# Changing a nanobody's interface with a restriction endonuclease

The target is a restriction endonuclease from Gammaproteobacteria.

Target sequence: MDVNDIVAVVNNQKAAALSLSKGGWEGWLQCELWYYLNVTKQPAESTEREVKYPNNPQYCDLVSGNQWIELKAFGEFREGDEQRFMDSVAQDVHKLGNIPHGANGFAAVVVSKSIGDAVRQAFINRGWHGFTRTDAEYVSIFSLTTQA

Starting nanobody: QVQLQESGGGTVQPGGSLKLSCSAAPELYSRLQIVGWFRQAPGQEREFVAGIYLNVGIPYYADSVKGRFTISRDNAMNAVYLQMNSVKAEDTAVYYCAAILKWLNLENRENYDYWGQGTQVTVSS

Computed backbone of the complex, before any changes:
Amino acid sequence: MDVNDIVAVVNNQKAAALSLSKGGWEGWLQCELWYYLNVTKQPAESTEREVKYPNNPQYCDLVSGNQWIELKAFGEFREGDEQRFMDSVAQDVHKLGNIPHGANGFAAVVVSKSIGDAVRQAFINRGWHGFTRTDAEYVSIFSLTTQA
Amino acid sequence: QVQLQESGGGTVQPGGSLKLSCSAAPELYSRLQIVGWFRQAPGQEREFVAGIYLNVGIPYYADSVKGRFTISRDNAMNAVYLQMNSVKAEDTAVYYCAAILKWLNLENRENYDYWGQGTQVTVSS
Repeated sequence: MDVNDIVAVVNNQKAAALSLSKGGWEGWLQCELWYYLNVTKQPAESTEREVKYPNNPQYCDLVSGNQWIELKAFGEFREGDEQRFMDSVAQDVHKLGNIPHGANGFAAVVVSKSIGDAVRQAFINRGWHGFTRTDAEYVSIFSLTTQA
Repeated sequence: QVQLQESGGGTVQPGGSLKLSCSAAPELYSRLQIVGWFRQAPGQEREFVAGIYLNVGIPYYADSVKGRFTISRDNAMNAVYLQMNSVKAEDTAVYYCAAILKWLNLENRENYDYWGQGTQVTVSS
């Protein structure tokens, strides 16, 4: 899968509304992306949810073929929320260090388009590079790929 | 020959600050995916302190140092730094720079391909 699969899932009124709410909505995104990848696209390889990392007690959001996917979806920032958000993104990137040898990692961060510039600036302020921004109709998607 | 070189160790008072540096030759540095700092106090195993994914600049910290230590990189200087603030007696250890060629779990010392010689940090009044 790639970022265009996420665009297909989030170009609707439900994602638009969730992206403006308080708190995280990655649970909704994970479920909808799983449904899209397995049922709507009907690929040769299945996508599984909540797959345990090898030799690690943590779970990955989605695994699609050889690709391990961590998702973050965040609503509006409140006081203090930016640092917690950025810490959770760093945690997702760290978790992808546990993928099997020869596998590919994919981290995606989805926010309202209205805060997309603020999120990009938060990356710049911290010296974080490697996230590619893709704007959908209602949301901004920041994606990063890794290879083990 | 030493492929990673640490510098900046020394004696510091509790609550003080110290900056450690780790450098590598350009040809090695350009191949690295991860640089990490580990430390070892007498009678203890080497423990993870902080690490950074070099290409993306994203850091990760052990709980014991989070909020007090900052890891950073300068790819132009082929160097990684560990800024140690609000140091405590328990931070006394030999600090090792280490590096991984692949994107792996940076907390796991078994994943590291290269190790520096170590630099002593002593926190004393």

All structures and outcomes here are computed predictions, not laboratory measurements.

## Round 1

The binder's first changes are I to V at position 58 in CDR2 and N to D at position 105 in CDR3. I58 rests against target A90, V93, W128 and F131, while N105 hydrogen-bonds to target G97 and N98.

The result is a predicted loss, so the starting design remains the baseline. The shorter V58 no longer reaches target F131, and D105 trades the N98 bond for one to target H94. Either looser packing or the added charge could be responsible.

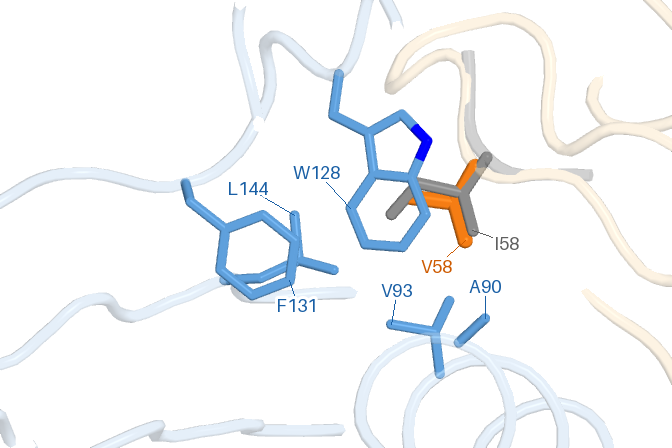
I to V at position 58 near target A90, V93, W128 and F131, with the old side chain gray, the new one orange and target residues blue. Throughout, dashed lines are the polar contacts of just the one model drawn; a bond that most other predictions lack is treated as absent in the text.

## Round 2

Next come N to Q at position 55, Y to L at position 60 and W to L at position 103. Binder N55 grazes target H129, Y60 bonds to target Q91 and leans on H94, and W103 covers target V93 and T146.

A large predicted loss follows, and the binder cannot be placed reliably. Removing aromatic rings from both CDR2 and CDR3 may cost too much contact surface.

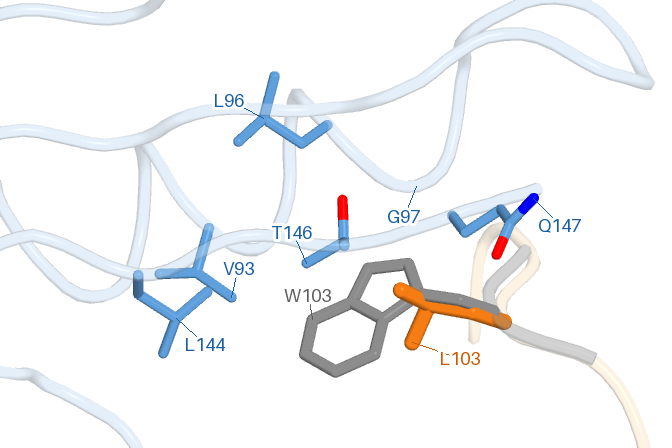
W to L at position 103, beside target V93, L96, G97 and T146.

## Round 3

This round combines P to M at position 59, L to Q at position 104 and L to N at position 106. P59 lies against target W128, L104 brushes target G97, and L106 meets target H94.

The predicted loss is large, with no dependable binding arrangement. Plausibly the polar amides suit this stretch of CDR3 poorly, or CDR2 loosens without its proline.

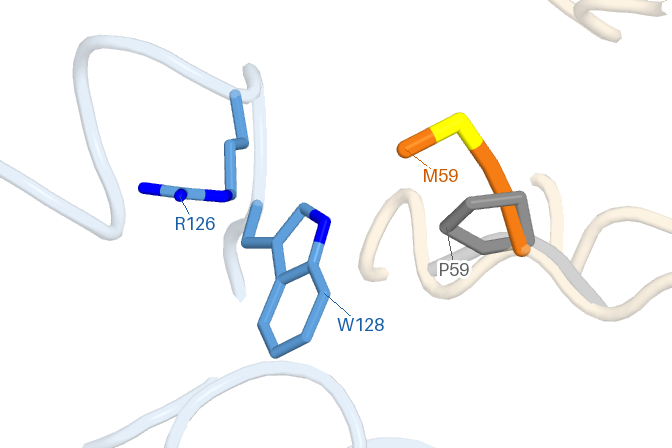
P to M at position 59, overlaid on the baseline pose near target R126 and W128.

## Round 4

Both changes are in CDR3: I to V at position 100 and W to F at position 103. I100 has no consistent target contact, whereas W103 sits on target V93 and T146.

This is a predicted gain, and both changes enter the baseline. F103 keeps the tryptophan's partners and adds target L96 and G97, suggesting that the smaller ring fits better between helix and strand. Binder Y60 gains bonds to the target backbone at A90 and H94, though Y53 loses its bond to target H94 and P59 leaves target W128. An indirect contribution from V100 remains possible.

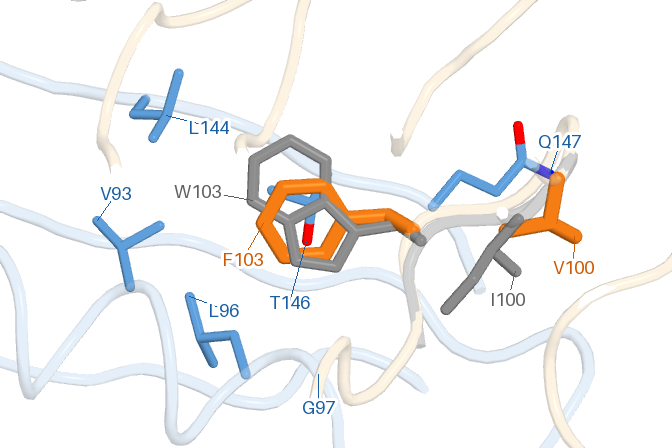
W to F at position 103 and I to V at position 100, with target V93, L96, G97 and T146.

## Round 5

F to W at position 103 is paired with L to N at position 106. F103 touches target V93, L96, G97 and T146, and L106 touches target H94.

The pair brings a large predicted loss and leaves the binder's placement uncertain. The bulkier ring may fit less well, although N106 also appears in round 3's loss.

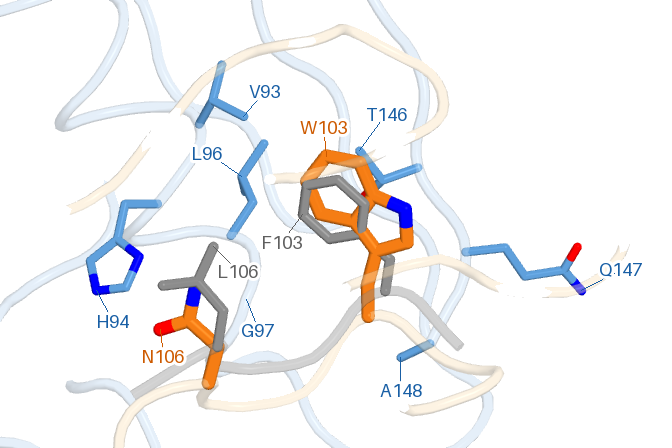
F to W at position 103 and L to N at position 106, near target V93, H94, L96 and T146.

## Round 6

Here the changes are Y to T at position 53 and L to H at position 106. Y53, in CDR2, leans on target V93, and L106 on target H94.

The outcome is a large predicted loss. T53 makes no lasting contact and H106 only skims target H94, although binder L104 now reaches target A148. Threonine is probably too short to replace a ring against this helix.

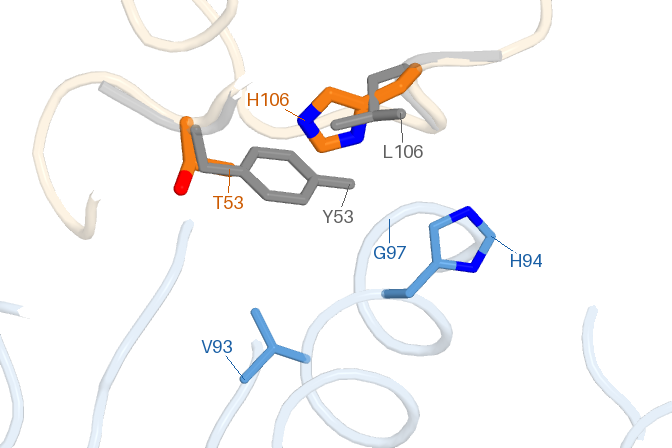
Y to T at position 53 and L to H at position 106, facing target V93, H94 and G97.

## Round 7

V to T at position 56 comes with N to D at position 105. V56 nestles against target H129 and L144 and shares a backbone hydrogen bond with H129. N105 bonds to target G97 and N98.

Together they give a large predicted loss, with no trustworthy complex. Threonine resembles valine in shape, but its hydroxyl may be costly to bury beside a leucine, and the charge on D105 may also hurt.

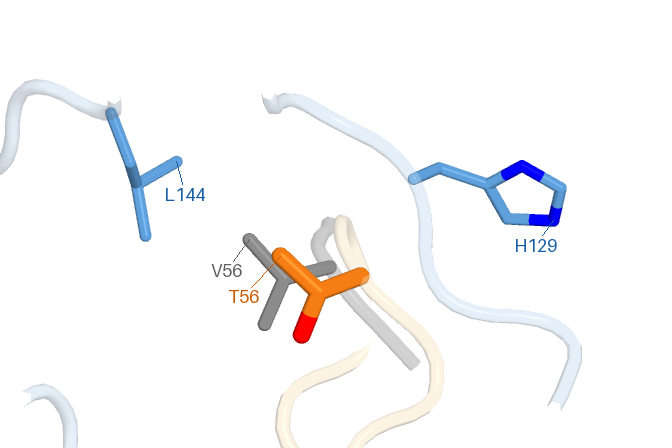
V to T at position 56, overlaid on the baseline pose beside target H129 and L144.

## Round 8

Two CDR2 tyrosines change: Y to Q at position 53 and Y to T at position 60. Y53 contacts target V93, while Y60 lies along target A90 and H94 and bonds to their backbone.

A large predicted loss results. Q53 only grazes target V93 and H94, T60 scarcely reaches H94, and binder L106 also loses its hold on H94. The broad rings appear to cover the helix in a way that smaller polar groups cannot.

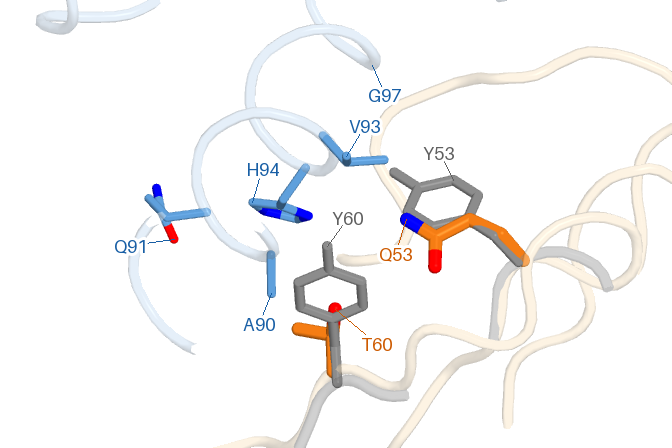
Y to T at position 60 and Y to Q at position 53, with target A90, V93 and H94.

## Round 9

This round tries L to F at position 104 and L to I at position 106. L104 lightly touches target G97, and L106 rests on target H94.

It comes out as a predicted loss. Both new residues keep the old contacts, while binder Y53 exchanges its packing against target V93 for a bond to H94. That shift might matter, but the contacts offer no clear explanation.

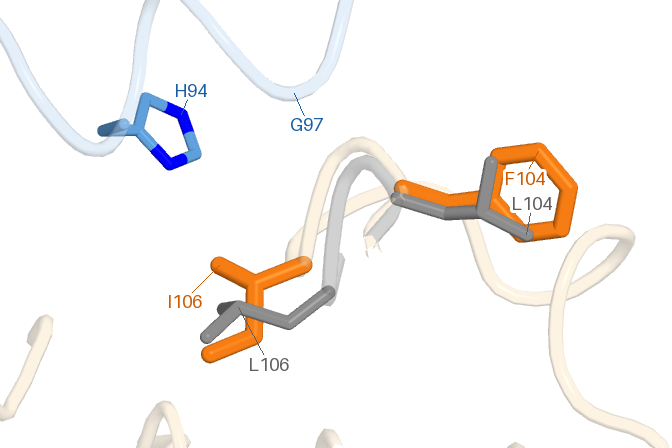
L to I at position 106 and L to F at position 104, near target H94 and G97.

## Round 10

The changes are Y to F at position 53 and Y to V at position 112. Y53 sits against target V93, and Y112, in CDR3, has no regular target partner.

A predicted gain puts both into the baseline. F53 contacts target V93 and H94. Binder V56 reaches target F131, L104 reaches target H101, and F103 forms a backbone bond with target Q147, while Y60 loses its backbone bonds and its contact with target A90. Dropping the hydroxyl at 53 may let the ring settle more comfortably, though its effect cannot be separated from that of V112.

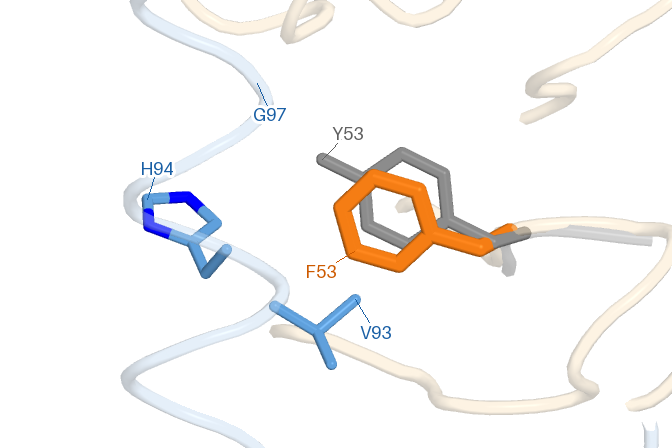
Y to F at position 53, beside target V93, H94 and G97.

## Round 11

Three changes arrive together: G to N at position 57, L to P at position 106 and N to R at position 108. G57 skims target G127 and W128. In this baseline, neither L106 nor N108 contacts the target consistently.

The set earns a predicted gain and becomes the baseline. N57 bonds to the backbone of target G127, P106 has no stable contact, and R108 brushes target N55. Binder framework residue R73 bonds to target H129, while V56 leaves target F131. The added hydrogen bonds may secure this target loop, and proline may stiffen CDR3.

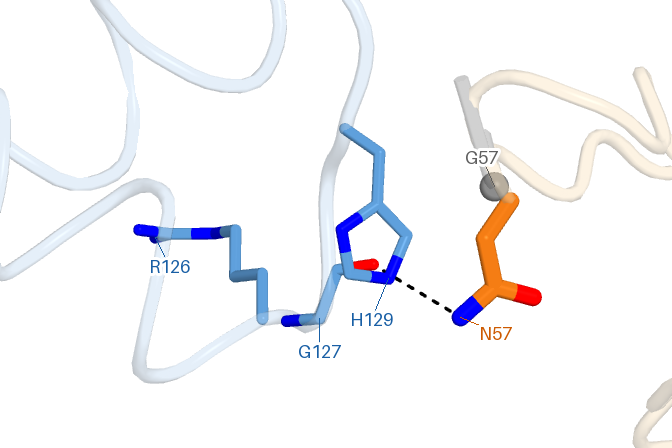
G to N at position 57, next to target R126, G127 and H129.

## Round 12

N to D at position 105 is now paired with R to L at position 108. N105 hydrogen-bonds to target H94, G97 and N98, and R108 just reaches target N55.

The variant suffers a large predicted loss and has no reliable placement. Aspartate lacks asparagine's side-chain hydrogen-bond donor, which could explain why it accompanies a loss each time, though it is never tested alone.

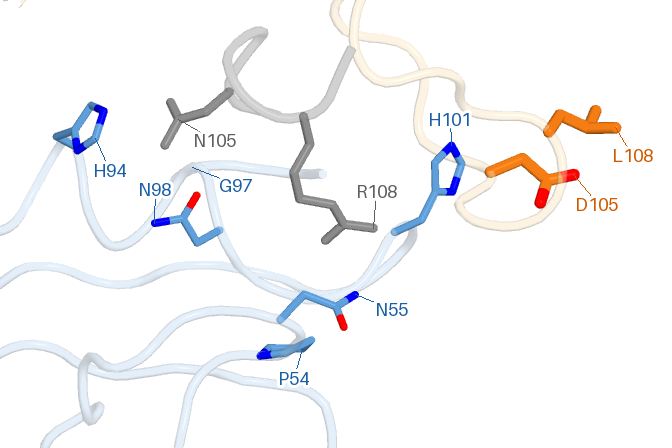
N to D at position 105 and R to L at position 108, overlaid on the baseline pose near target N55, H94, G97 and N98.

## Round 13

This variant has F to G at position 53, N to S at position 57 and F to L at position 103. F53 covers target V93 and H94, N57 bonds to target G127, and F103 sits among target V93, L96, G97 and T146.

The predicted loss is large, and no convincing complex emerges. Removing both rings around target V93 probably strips away the hydrophobic center of the interface.

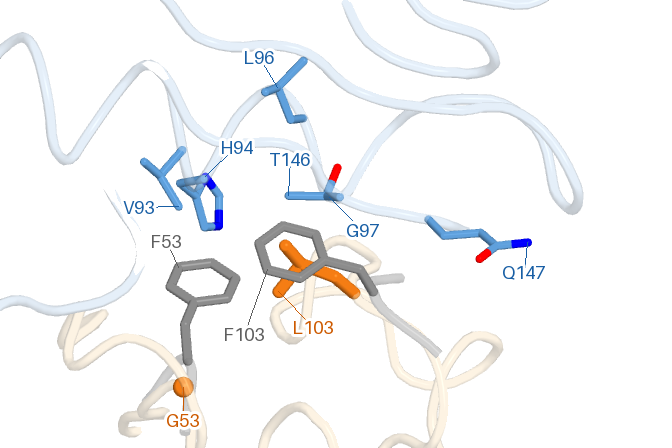
F to L at position 103 and F to G at position 53, overlaid on the baseline pose with target V93, H94, L96 and T146.

## Round 14

Y to R at position 60 accompanies K to L at position 102. Y60 leans on target H94, and K102, in CDR3, lies against target H101 and A148.

This produces a large predicted loss, with the binder's position unresolved. Flexible, charged arginine may replace the ring poorly, or leucine may lack the reach or charge that lysine supplies.

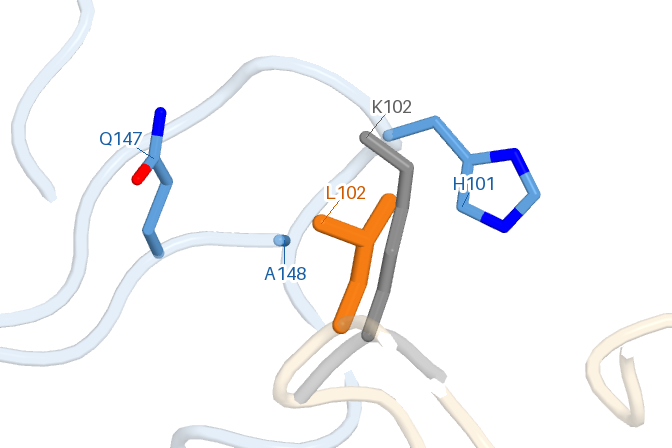
K to L at position 102, near target H101, Q147 and A148.

## Round 15

The next pair is K to D at position 102 and R to K at position 108. K102 spans target H101 and A148, while R108 grazes target N55.

A large predicted loss follows. D102 keeps A148 but loses H101, and K108 makes only glancing contact with target P54 and N98. The shortened side chain and reversed charge at 102 seem the likelier cause, though neither change is isolated.

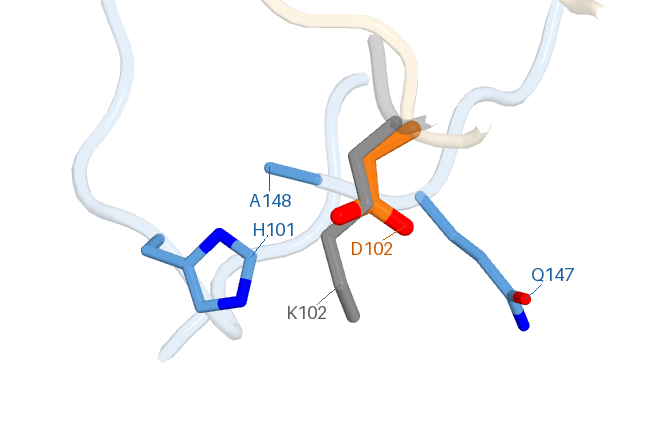
K to D at position 102, with target H101, Q147 and A148.

## Round 16

N to H at position 55 joins F to D at position 103. Binder N55 brushes target H129, and F103 fills the space by target V93, L96, G97 and T146.

The result is a large predicted loss without a credible pose. Burying a carboxylate in that largely nonpolar patch would probably cost its hydration with little in return.

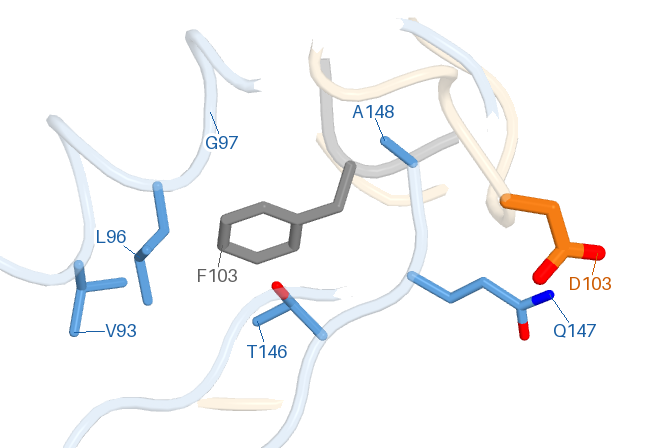
F to D at position 103, overlaid on the baseline pose among target V93, L96, G97 and T146.

## Round 17

Three starting residues return: F to Y at position 53, V to I at position 100 and V to Y at position 112. F53 rests on target V93 and H94, while neither valine has a persistent target contact.

Reverting them causes a large predicted loss. Y53 bonds to target H94 but leaves V93. Binder N105 loses its bond to the H94 backbone and its packing against target G97, although it gains packing against target N98, and R108 bonds to the backbone of target N55. As in round 9, a bond to H94 seems a poor exchange for covering V93, but positions 100 and 112 could also act through loop shape.

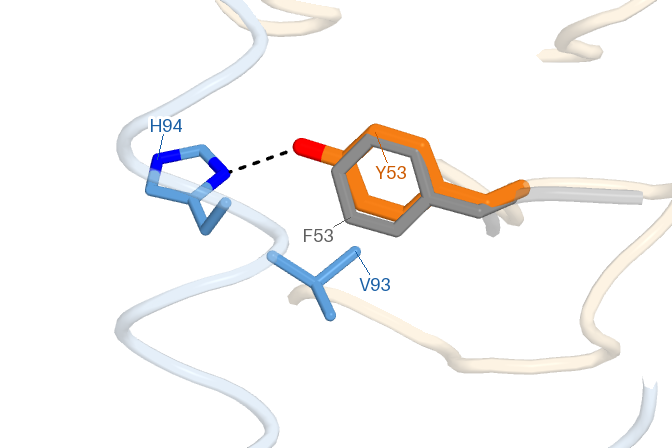
F to Y at position 53, facing target V93 and H94.

## Round 18

CDR2 takes V to Q at position 56, I to F at position 58 and Y to N at position 60. V56 contacts target H129 and L144, I58 meets target A90, V93 and W128, and Y60 touches target H94.

The combination is a large predicted loss, and its placement is unreliable. F58 may crowd its site, while the amides at 56 and 60 take away nonpolar surface.

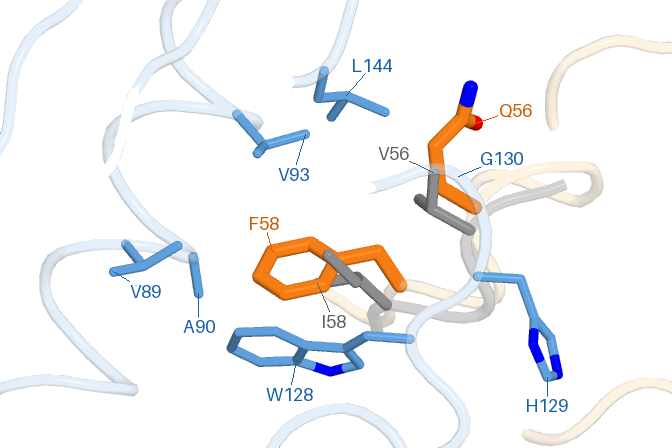
V to Q at position 56 and I to F at position 58, with target A90, V93, W128, H129 and L144.

## What the predictions favor

The best design overall is the baseline from round 11, which carries the changes of rounds 4, 10 and 11. It shows a large predicted gain over the start, and its interface is modelled with confidence.

Final nanobody: QVQLQESGGGTVQPGGSLKLSCSAAPELYSRLQIVGWFRQAPGQEREFVAGIFLNVNIPYYADSVKGRFTISRDNAMNAVYLQMNSVKAEDTAVYYCAAVLKFLNPERRENVDYWGQGTQVTVSS

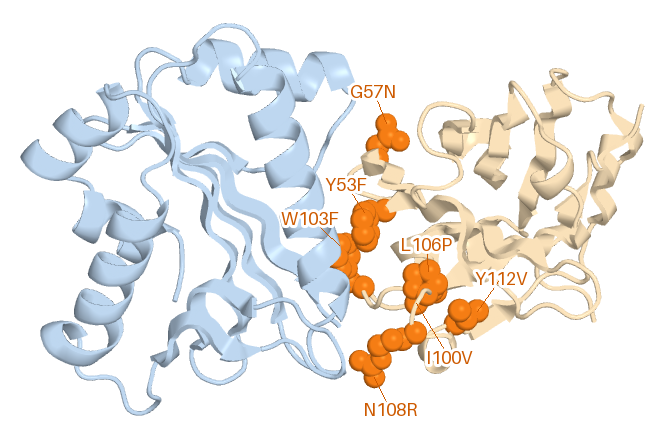
The whole final complex, with the target pale blue, the binder pale orange and side chains that differ from the start as orange spheres.

The predictions favor a binder that covers the target helix around V93 and H94 with nonpolar side chains. That means phenylalanine at binder positions 53 and 103, isoleucine at 58 and tyrosine at 60, with valine at 56 against target H129 and L144. Fit appears to matter more than bulk, since F103 reaches residues that the starting tryptophan does not pack against.

Around that center, they favor hydrogen bonds: binder N105 to target H94, G97 and N98, binder N57 to the backbone of target G127, binder R73 to target H129, and binder E107 to target H94. Lysine at 102 and leucine at 104 cover the edge at target H101 and A148.

They disfavor aspartate at binder positions 102, 103 and 105, losing the rings at 53, 60 or 103, and polar replacements at 56. Every round combines changes, so these preferences are inferred from patterns, and V100, P106, R108 and V112 may contribute despite having little or no contact with the target.